# Changing a nanobody against a Burkholderiales aminopeptidase domain

The target is the peptidase M1 alanyl aminopeptidase C-terminal domain-containing protein from Burkholderiales.

Target sequence: MAVAIEHPAFKMNNPNRVRSVIHAFCLNNPASFHQADGSGYAFCAESVLALDPINPQVAARLARGLDRWRHFAQPYQGHMLSALKQVAACETLSADVKEVVSKALAS

Starting nanobody, numbered sequentially along the chain: DVQLQASGGGSVQAGGSLRLSCVASQNIDDIGFMGWYRQVPGSQRERVALILLGIITYAGSVEGRFTISRDNAKNSIYLQMNNLKPEDSAVYYCRAFRGSLYWGQGTQVTVSS

Predicted starting complex, target first:
């Protein structure tokens, strides 16, 4: 029996499994992701910044969860924008993530 | 709703060590995001160390000196701080995400030259 069966799915050392869990929350769980206090967007931004040095393609896909920020009413729009700006401010940002957040901010 | 209790702060001389603890009010087996942040007066909280689904990251200023770990059986995460410097002086906060982001109360770390 694999050790993973006895542990919660959130104890992961494989970037693809980490991507799947974070992707499910940020992209497939809109009620929890879209919180009025911005907690879900802040979690997404922190996850992007943590994953970017390890797997820029995974981090970039996650950052796309913030692309549609202009389509949301306040306070959601403002919190999504703040999350994008937090990611964009990182000086060591990968080209993959930089492209996604730059396009989201420009559009 | 997750309540977090940070402890282990104190005063040490430069070069010294401290270990911070953060105890969660609930089982943390399913919490994939837990970490330590710090704040000096007049500044925003900055990330120090983060466990994200088994991936560990550190701020560049603490890499090689600080070690984050977790003990799910004790619902706790730890920050082992070695070779402390005066610029490490701050209030340290633990943070977790379970549907929402939660902050612990701070614990003061003071490093004198």
């Amino acid at each position: 029996m694999a050790v993973a069966i006895e542990h919660p799915a959130f104890k992961m050392n494989n970037p693809n499994r980490v991507r799947s869990v974070i992707h499910a929350f940020c992209l497939n769980n809109p009620a929890s992701f879209h919180q009025a206090d911005g907690s879900g967007y802040a979690f997404c931004a922190e996850s992007v910044l943590a994953l970017d040095p390890i797997n820029p393609q995974v981090a970039a896909r996650l950052a796309r969860g913030l692309d549609r920020w202009r389509h949301f009413a306040q306070p959601y729009q403002g919190h999504m924008l703040s999350a994008l700006k937090q990611v964009a401010a990182c000086e060591t940002l990968s080209a993959d993530v930089k492209e996604v957040v730059s396009k989201a901010l420009a559009s | 709703d997750v309540q977090l209790q940070a402890s282990g702060g104190g005063s040490v001389q430069a070069g010294g060590s401290l270990r911070l603890s953060c105890v969660a009010s609930q089982n943390i087996d399913d919490i994939g995001f837990m970490g330590w942040y710090r704040q000096v007066p007049g500044s925003q909280r900055e990330r120090v160390a983060l466990i994200l689904l088994g991936i560990i990251t550190y701020a560049g200023s603490v890499e090689g000196r600080f070690t984050i770990s977790r003990d799910n059986a004790k619902n706790s995460i730890y920050l082992q701080m070695n070779n402390l410097k005066p610029e490490d002086s701050a209030v340290y906060y633990c943070r977790a995400f379970r549907g929402s982001l939660y902050w612990g109360q701070g614990t003061q770390v003071t490093v004198s030259s």

All structures and all shifts in binding described here were computed, not measured.

## L101H

The first variant put histidine in place of the binder's CDR3 residue Leu101, which lay against Ser39 and Ala42 on a target helix. What followed for predicted binding was severe impairment. The variant could not be placed reliably on the target, perhaps because a polar ring suited this spot less than an aliphatic side chain.

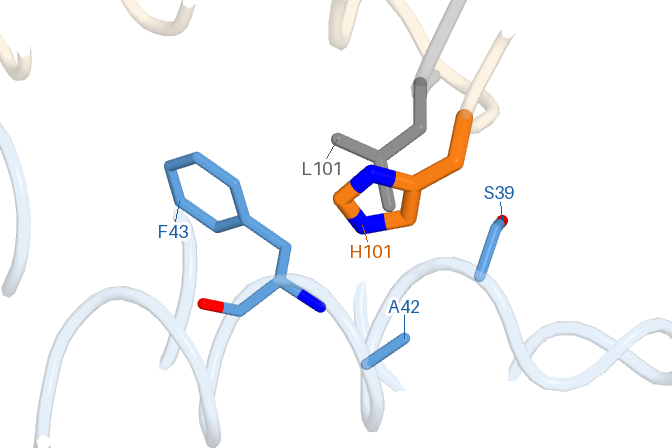
L101H near Ser39, Ala42 and Phe43, with the old side chain gray, the new one orange and target residues blue. In every panel, a dashed line is a polar contact in that particular model; some don't hold up in repeat predictions, and the text doesn't count them.

## F97S

Phe97, also in CDR3, touched the target's Phe25, Ser39 and Phe43. In silico, replacing it with serine lowered affinity sharply and left the binding geometry uncertain. A small hydroxyl side chain probably could not replace a ring nestled against two other aromatics.

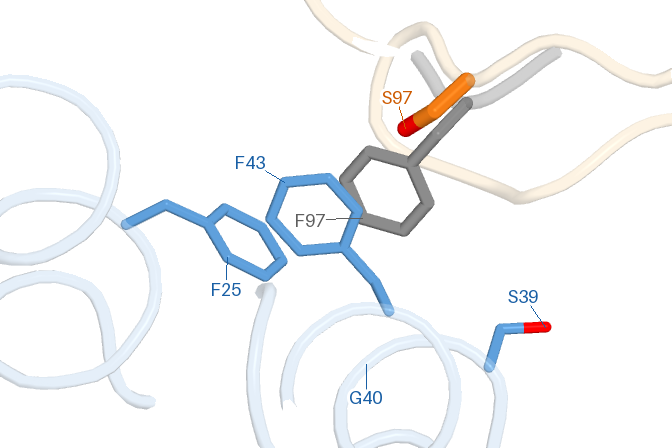
F97S laid onto the earlier design's pose, with target Phe25, Ser39, Gly40 and Phe43.

## F97E

The same Phe97, with its contacts to the target's Phe25, Ser39 and Phe43, next became glutamate. Predicted binding was worse than that of the running best, still the starting design. Again no dependable complex emerged. Both substitutions suggested that this aromatic patch prefers a hydrophobic partner to a polar or charged one.

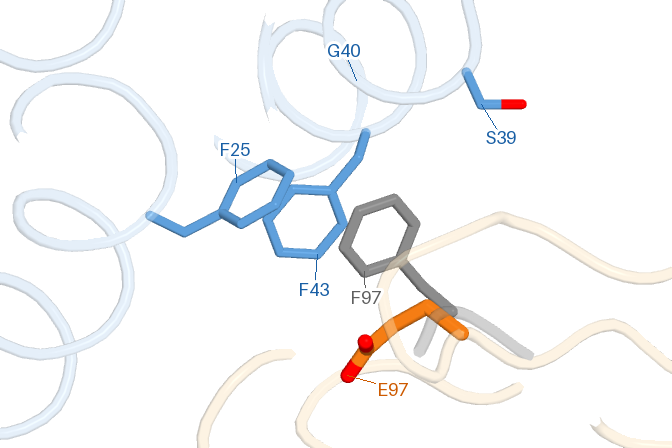
F97E superimposed on the earlier design's pose, beside target Phe25, Ser39, Gly40 and Phe43.

## R98K

Arg98 in CDR3, which had no consistent contact with the target, was changed to lysine. Predicted affinity improved, and this variant became the running best. Lys98 made no lasting contact either, although the binder's Leu52 now touched the target's Glu46. Any benefit was probably indirect, and the contacts did not establish its cause.

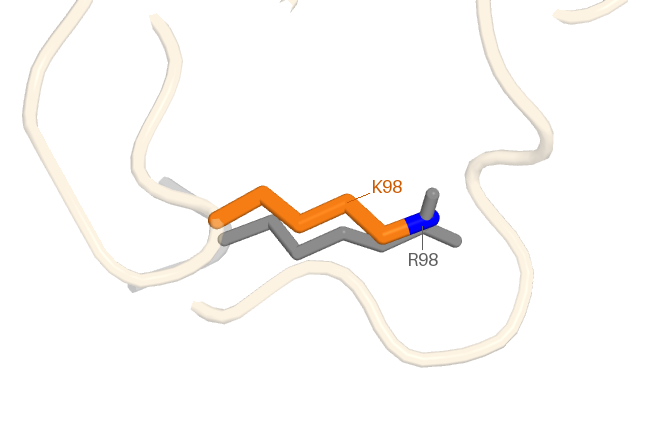
R98K, with no target residue close enough to be drawn.

## L52F/R95S

Two binder positions changed together. Leu52 in CDR2 had rested against the target's Phe43, Glu46 and Ser47, while Arg95 in CDR3 had formed a salt bridge with Glu46. The computed result was a large loss of binding, with no trustworthy arrangement of the two proteins. Serine cannot form that salt bridge and phenylalanine needs more room, but this variant could not separate the two effects.

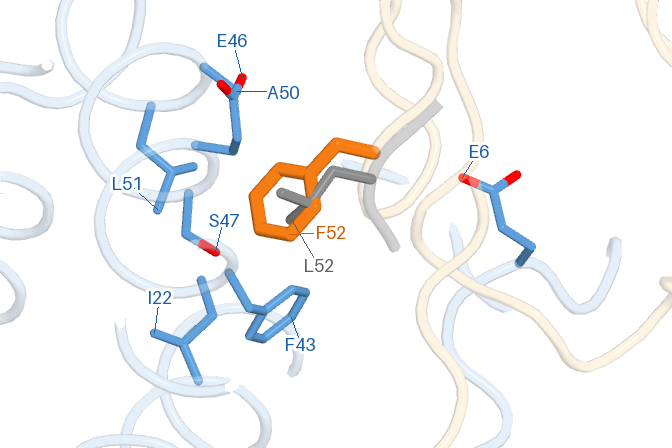
The L52F change, with target Glu6, Ile22, Phe43, Glu46, Ser47, Ala50 and Leu51.

## L101V

In the R98K design, Leu101 touched the target's Ser39 and Ala42 and made a backbone hydrogen bond to Ser39. Shortening it to valine was predicted to lower affinity greatly. The position of the binder became uncertain, so there were no reliable contacts to explain why so conservative a change fared this way.

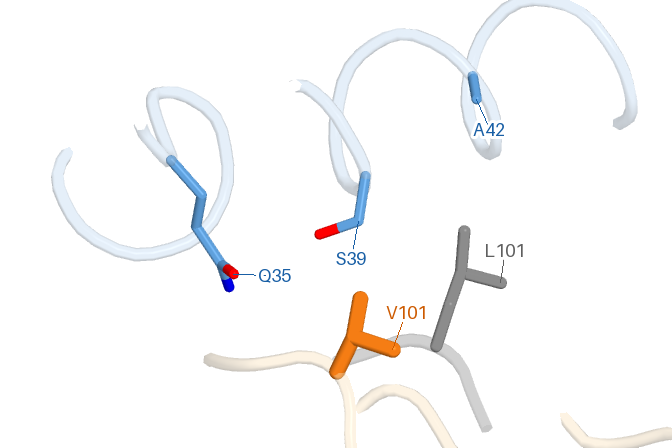
L101V near target Gln35, Ser39 and Ala42.

## I56M

Ile56 in CDR2, changed here to methionine, had made a backbone-to-backbone hydrogen bond with Ala4 in a target strand and touched both Ala4 and Glu6. Modelled binding was on par with that of the running best, which stayed in place. Met56 kept only the Glu6 contact, and the binder's Ile51 lost its own contact with Glu6. This part of the interface apparently tolerated some loosening.

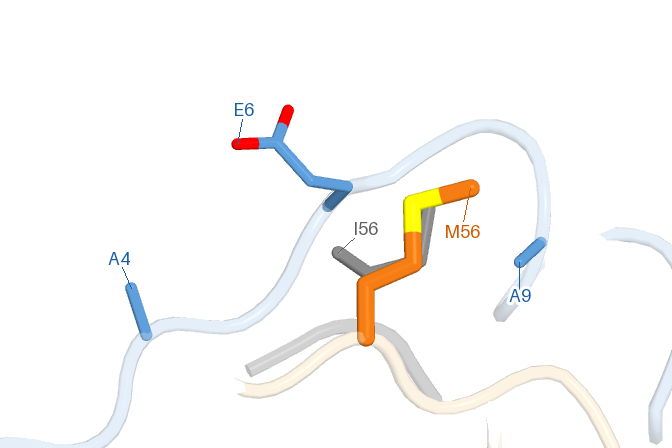
I56M beside target Ala4, Glu6 and Ala9.

## L52F

This variant changed Leu52 alone, placing phenylalanine where leucine had met the target's Phe43, Glu46 and Ser47. Predicted affinity was greatly diminished versus the running best.

Phe52 reached the target's Ile22, Phe43, Ser47 and Ala50, but the binder shifted. Its Leu50 came away from Glu46, and its Thr57 from Ala50. The ring probably made room for itself at its neighbours' expense. A large predicted loss thus did not require R95S.

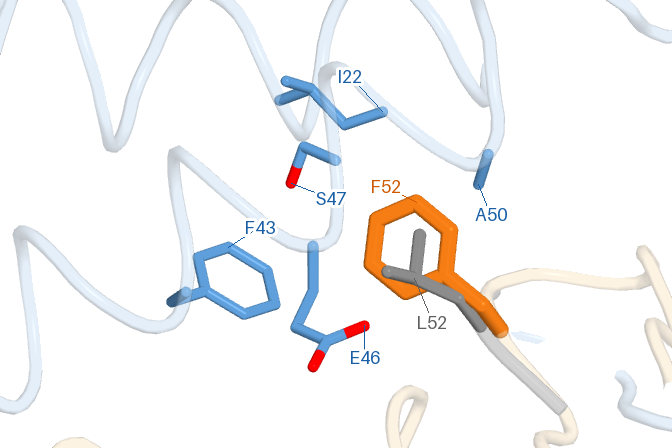
L52F among target Ile22, Phe43, Glu46, Ser47 and Ala50.

## L101T

Threonine replaced Leu101, the CDR3 residue that lay against the target's Ser39 and Ala42 and hydrogen-bonded to Ser39 through its backbone. Predicted binding was heavily impaired, and no credible complex was obtained. The added polarity may have mattered, but nonpolar valine had fared similarly in this background, so the hydroxyl alone was not a sufficient explanation.

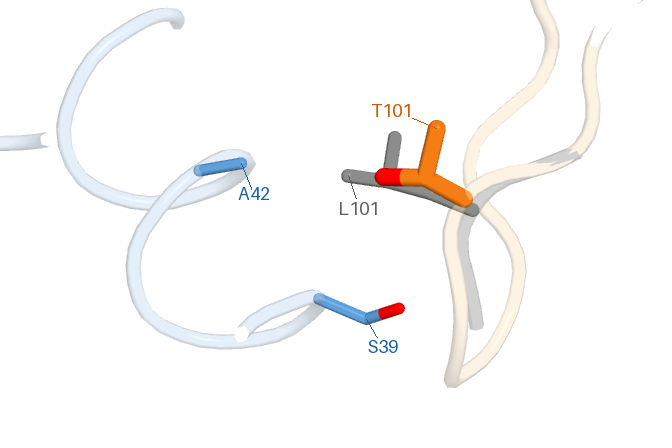
L101T laid onto the earlier design's pose, with target Ser39 and Ala42.

## Y58E

Tyr58 in CDR2, whose backbone was hydrogen-bonded to that of the target's Ala2, became glutamate. In silico, the change lowered affinity. The backbone bond survived, but the binder's Leu52 lost contact with the target's Glu46. Tyrosine may have helped hold CDR2 in shape, though the contacts left the reason open.

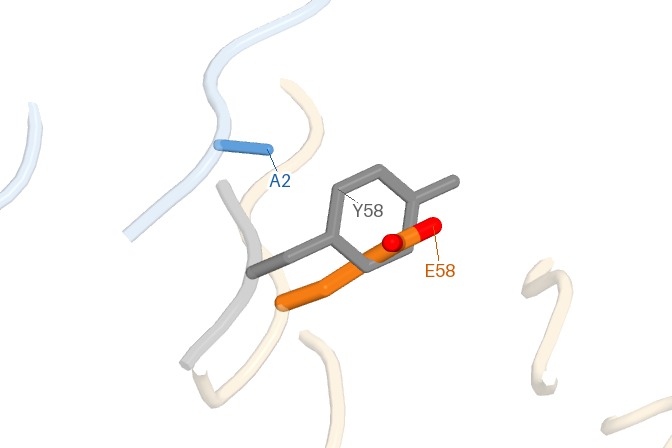
Y58E next to target Ala2.

## I31F/S100T

Ile31 in CDR1 had no persistent target contact, while Ser100 in CDR3 hydrogen-bonded to Gln35 in a target loop. With phenylalanine and threonine in their respective places, predicted binding was better than that of the running best. Both changes were carried forward alongside R98K.

Phe31 also stayed clear of steady contact, whereas Thr100 kept the Gln35 bond and added one to the target's Ser39. That extra bond could have steadied CDR3, but neither change was tested alone, so neither could take the credit.

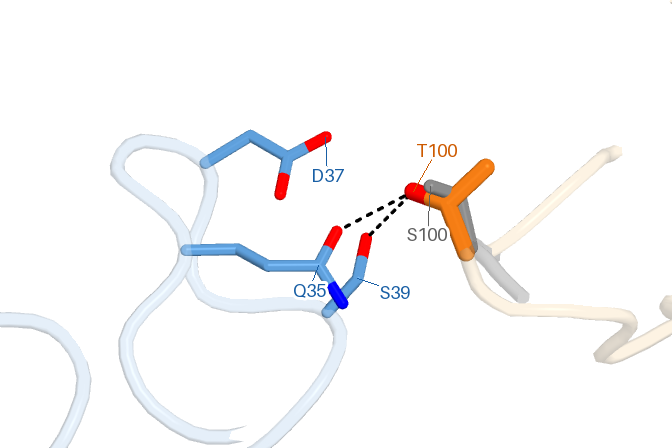
The S100T change, with target Gln35, Asp37 and Ser39.

## L52H

In the new running best, Leu52 still sat against the target's Phe43, Glu46 and Ser47. With histidine there, computed affinity fell steeply. His52 kept those contacts, added Ala50 and hydrogen-bonded to Ser47, while the binder's Leu101 lost the target's Ala42. As with phenylalanine, a flat ring seemed to fit less well than leucine, despite touching more of the target.

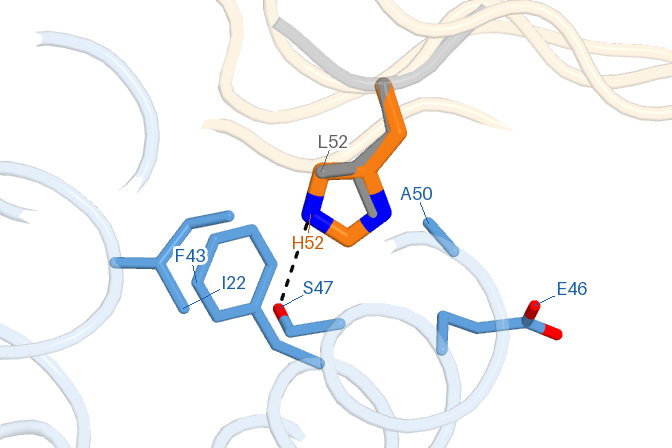
L52H among target Ile22, Phe43, Glu46, Ser47 and Ala50.

## I55V

Ile55 in CDR2, which touched the target's helical Ala50 and Ile54, was trimmed to valine. The predicted consequence was weaker binding. Val55 reached only Ile54, and elsewhere the binder's Leu52 lost Phe43 and its Leu101 lost Ala42. Isoleucine's extra carbon probably helped fill this hydrophobic site and keep the binder seated.

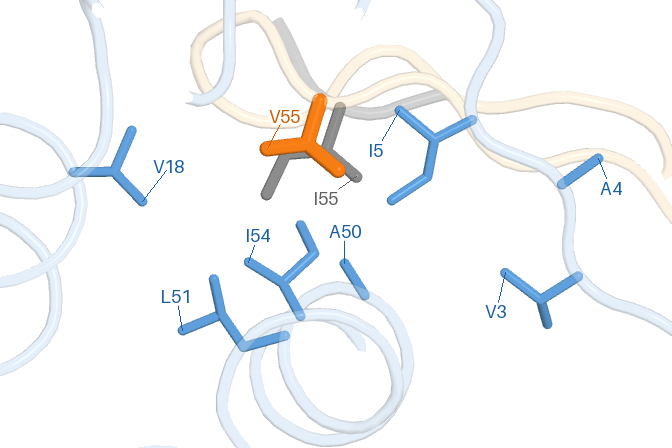
I55V with target Val3, Ala4, Ile5, Val18, Ala50, Leu51 and Ile54.

## L50K

The binder's Leu50 in CDR2 lay against the target's Glu46 and was changed to lysine. This was predicted to reduce affinity substantially.

Lys50 formed a salt bridge with Glu46 and a hydrogen bond to its backbone. However, the binder's Arg47, Thr57 and Phe97 lost their contacts with Leu49, Ala50 and Ser39, respectively. Glu46 already paired with the binder's Arg47 and Arg95, so another positive charge may have added little while disturbing the surrounding fit.

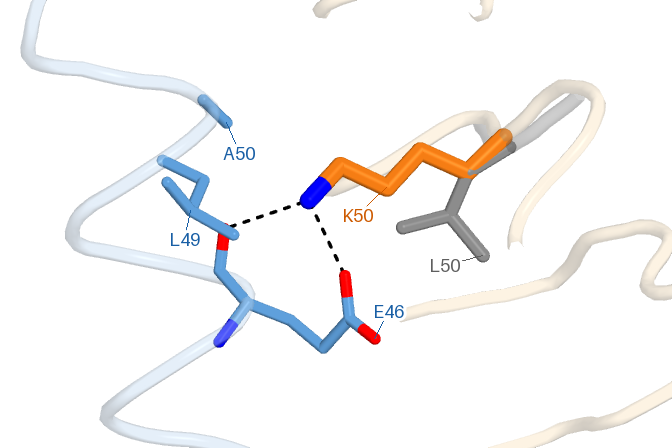
L50K beside target Glu46, Leu49 and Ala50.

## L101V with I31F/R98K/S100T

Valine was tried at position 101 again, now with Phe31 and Thr100 present. Leu101 still touched the target's Ser39 and Ala42 and made its backbone bond to Ser39. Modelled binding was better than that of the running best, and the change was kept.

Val101 retained both interactions with Ser39 but no longer reached Ala42, so added contact did not explain the gain. The same change had been strongly unfavorable before I31F/S100T. Neighbouring Thr100 may have set the loop to suit valine, although Phe31 or variability in the predictions could also have contributed.

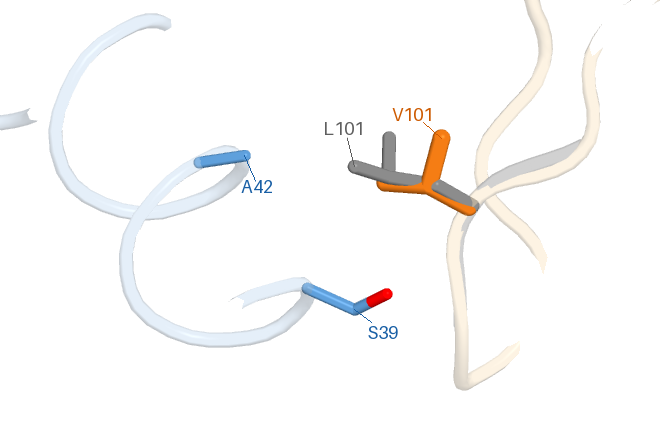
L101V near target Ser39 and Ala42.

## G54A

Gly54 in CDR2, which made a backbone-to-backbone hydrogen bond with the target's Glu6, became alanine. Predicted affinity declined from the running best. Ala54 touched the target's Met12 but lacked the Glu6 bond. The binder's Leu52 gained Ile22, and its Ile55 gained Val18 and Leu51. Glycine probably allowed a backbone shape that favored the bond, and these new contacts apparently did not compensate.

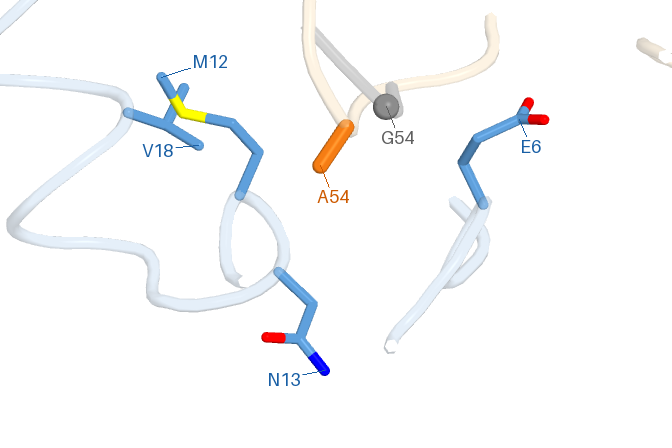
G54A with target Glu6, Met12, Asn13 and Val18.

## L53W/G54Y

Two adjacent CDR2 residues became large aromatics. Leu53 had touched the target's Val18, Val21 and Ile22, and Gly54 had supplied the backbone bond to Glu6. There was no net effect on predicted binding, and the running best was unchanged.

Trp53 kept leucine's partners and added Met12 and Phe43, while Tyr54 met Pro15 and Val18. The Glu6 bond disappeared, as did the contacts of the binder's Arg47 with Leu49 and its Leu52 with Phe43. Broader hydrophobic contact may have offset these losses, though the share of each change was unknown.

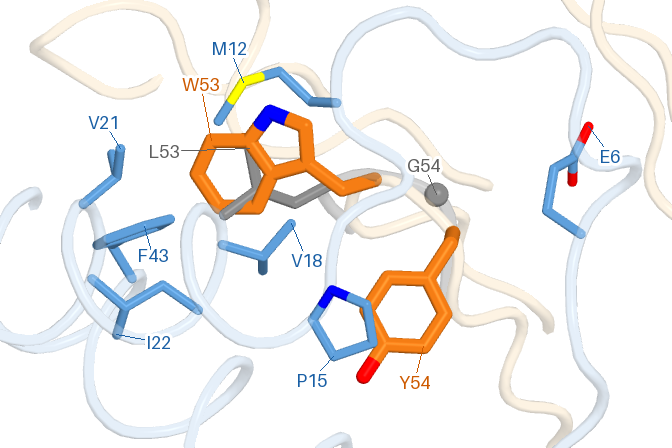
L53W/G54Y with target Glu6, Met12, Pro15, Val18, Val21, Ile22 and Phe43.

## F33Y/K98E

Phe33 in CDR1, which rested against the target's Phe43 and Glu46, became tyrosine. Lys98 in CDR3, without a stable target contact, became glutamate. In silico, the pair lowered affinity drastically and left the complex poorly defined. Either a hydroxyl in a close-fitting site or the charge reversal could have been responsible.

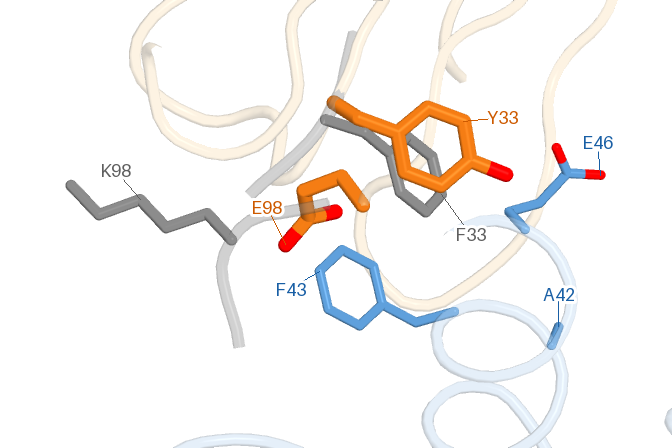
F33Y/K98E, with target Ala42, Phe43 and Glu46.

## What this target wants from a binder

The best design carried I31F/R98K/S100T/L101V. It had a confidently modelled interface and was predicted to bind far better than the starting nanobody.

Final sequence: DVQLQASGGGSVQAGGSLRLSCVASQNIDDFGFMGWYRQVPGSQRERVALILLGIITYAGSVEGRFTISRDNAKNSIYLQMNNLKPEDSAVYYCRAFKGTVYWGQGTQVTVSS

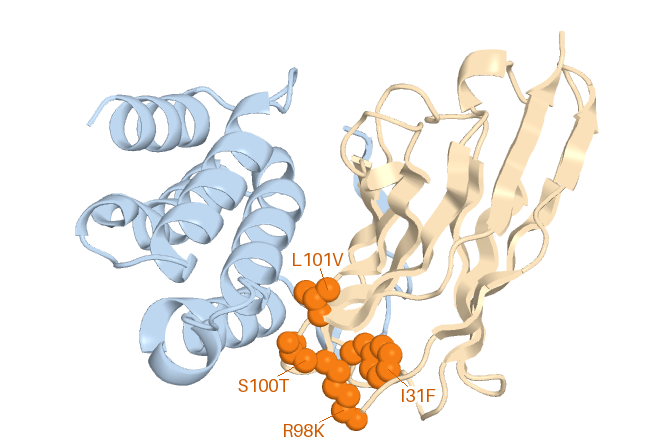
The final complex, with the target pale blue, the binder pale orange and side chains that differ from the start as orange spheres.

The predictions favored hydrophobic side chains of the right shape against the target's helices: Phe97 at Phe25 and Phe43, Leu52 at Phe43 and Ser47, and Ile55 at Ala50 and Ile54. The binder's Phe33 and Leu53 completed this surface. The target's Glu46 took salt bridges from Arg47 and Arg95 and a hydrogen bond from Tyr37, with nonpolar Leu50 alongside.

At one edge, the backbones of the binder's Gly54, Ile56 and Tyr58 paired with the target's Glu6, Ala4 and Ala2, and framework Arg70 formed a salt bridge to Glu6. At the other, the binder's Gly99, Thr100 and Val101 hydrogen-bonded to the target's Gln35 and Ser39. Lysine was preferred to arginine at binder position 98, and valine at 101 was favored only with I31F/S100T present.

In the binder, the predictions argued against polar residues at 97, histidine or threonine at 101, rings at 52, lysine at 50, valine at 55, glutamate at 58 and alanine at 54. They generally favored preserving the existing fit over adding a contact at its expense.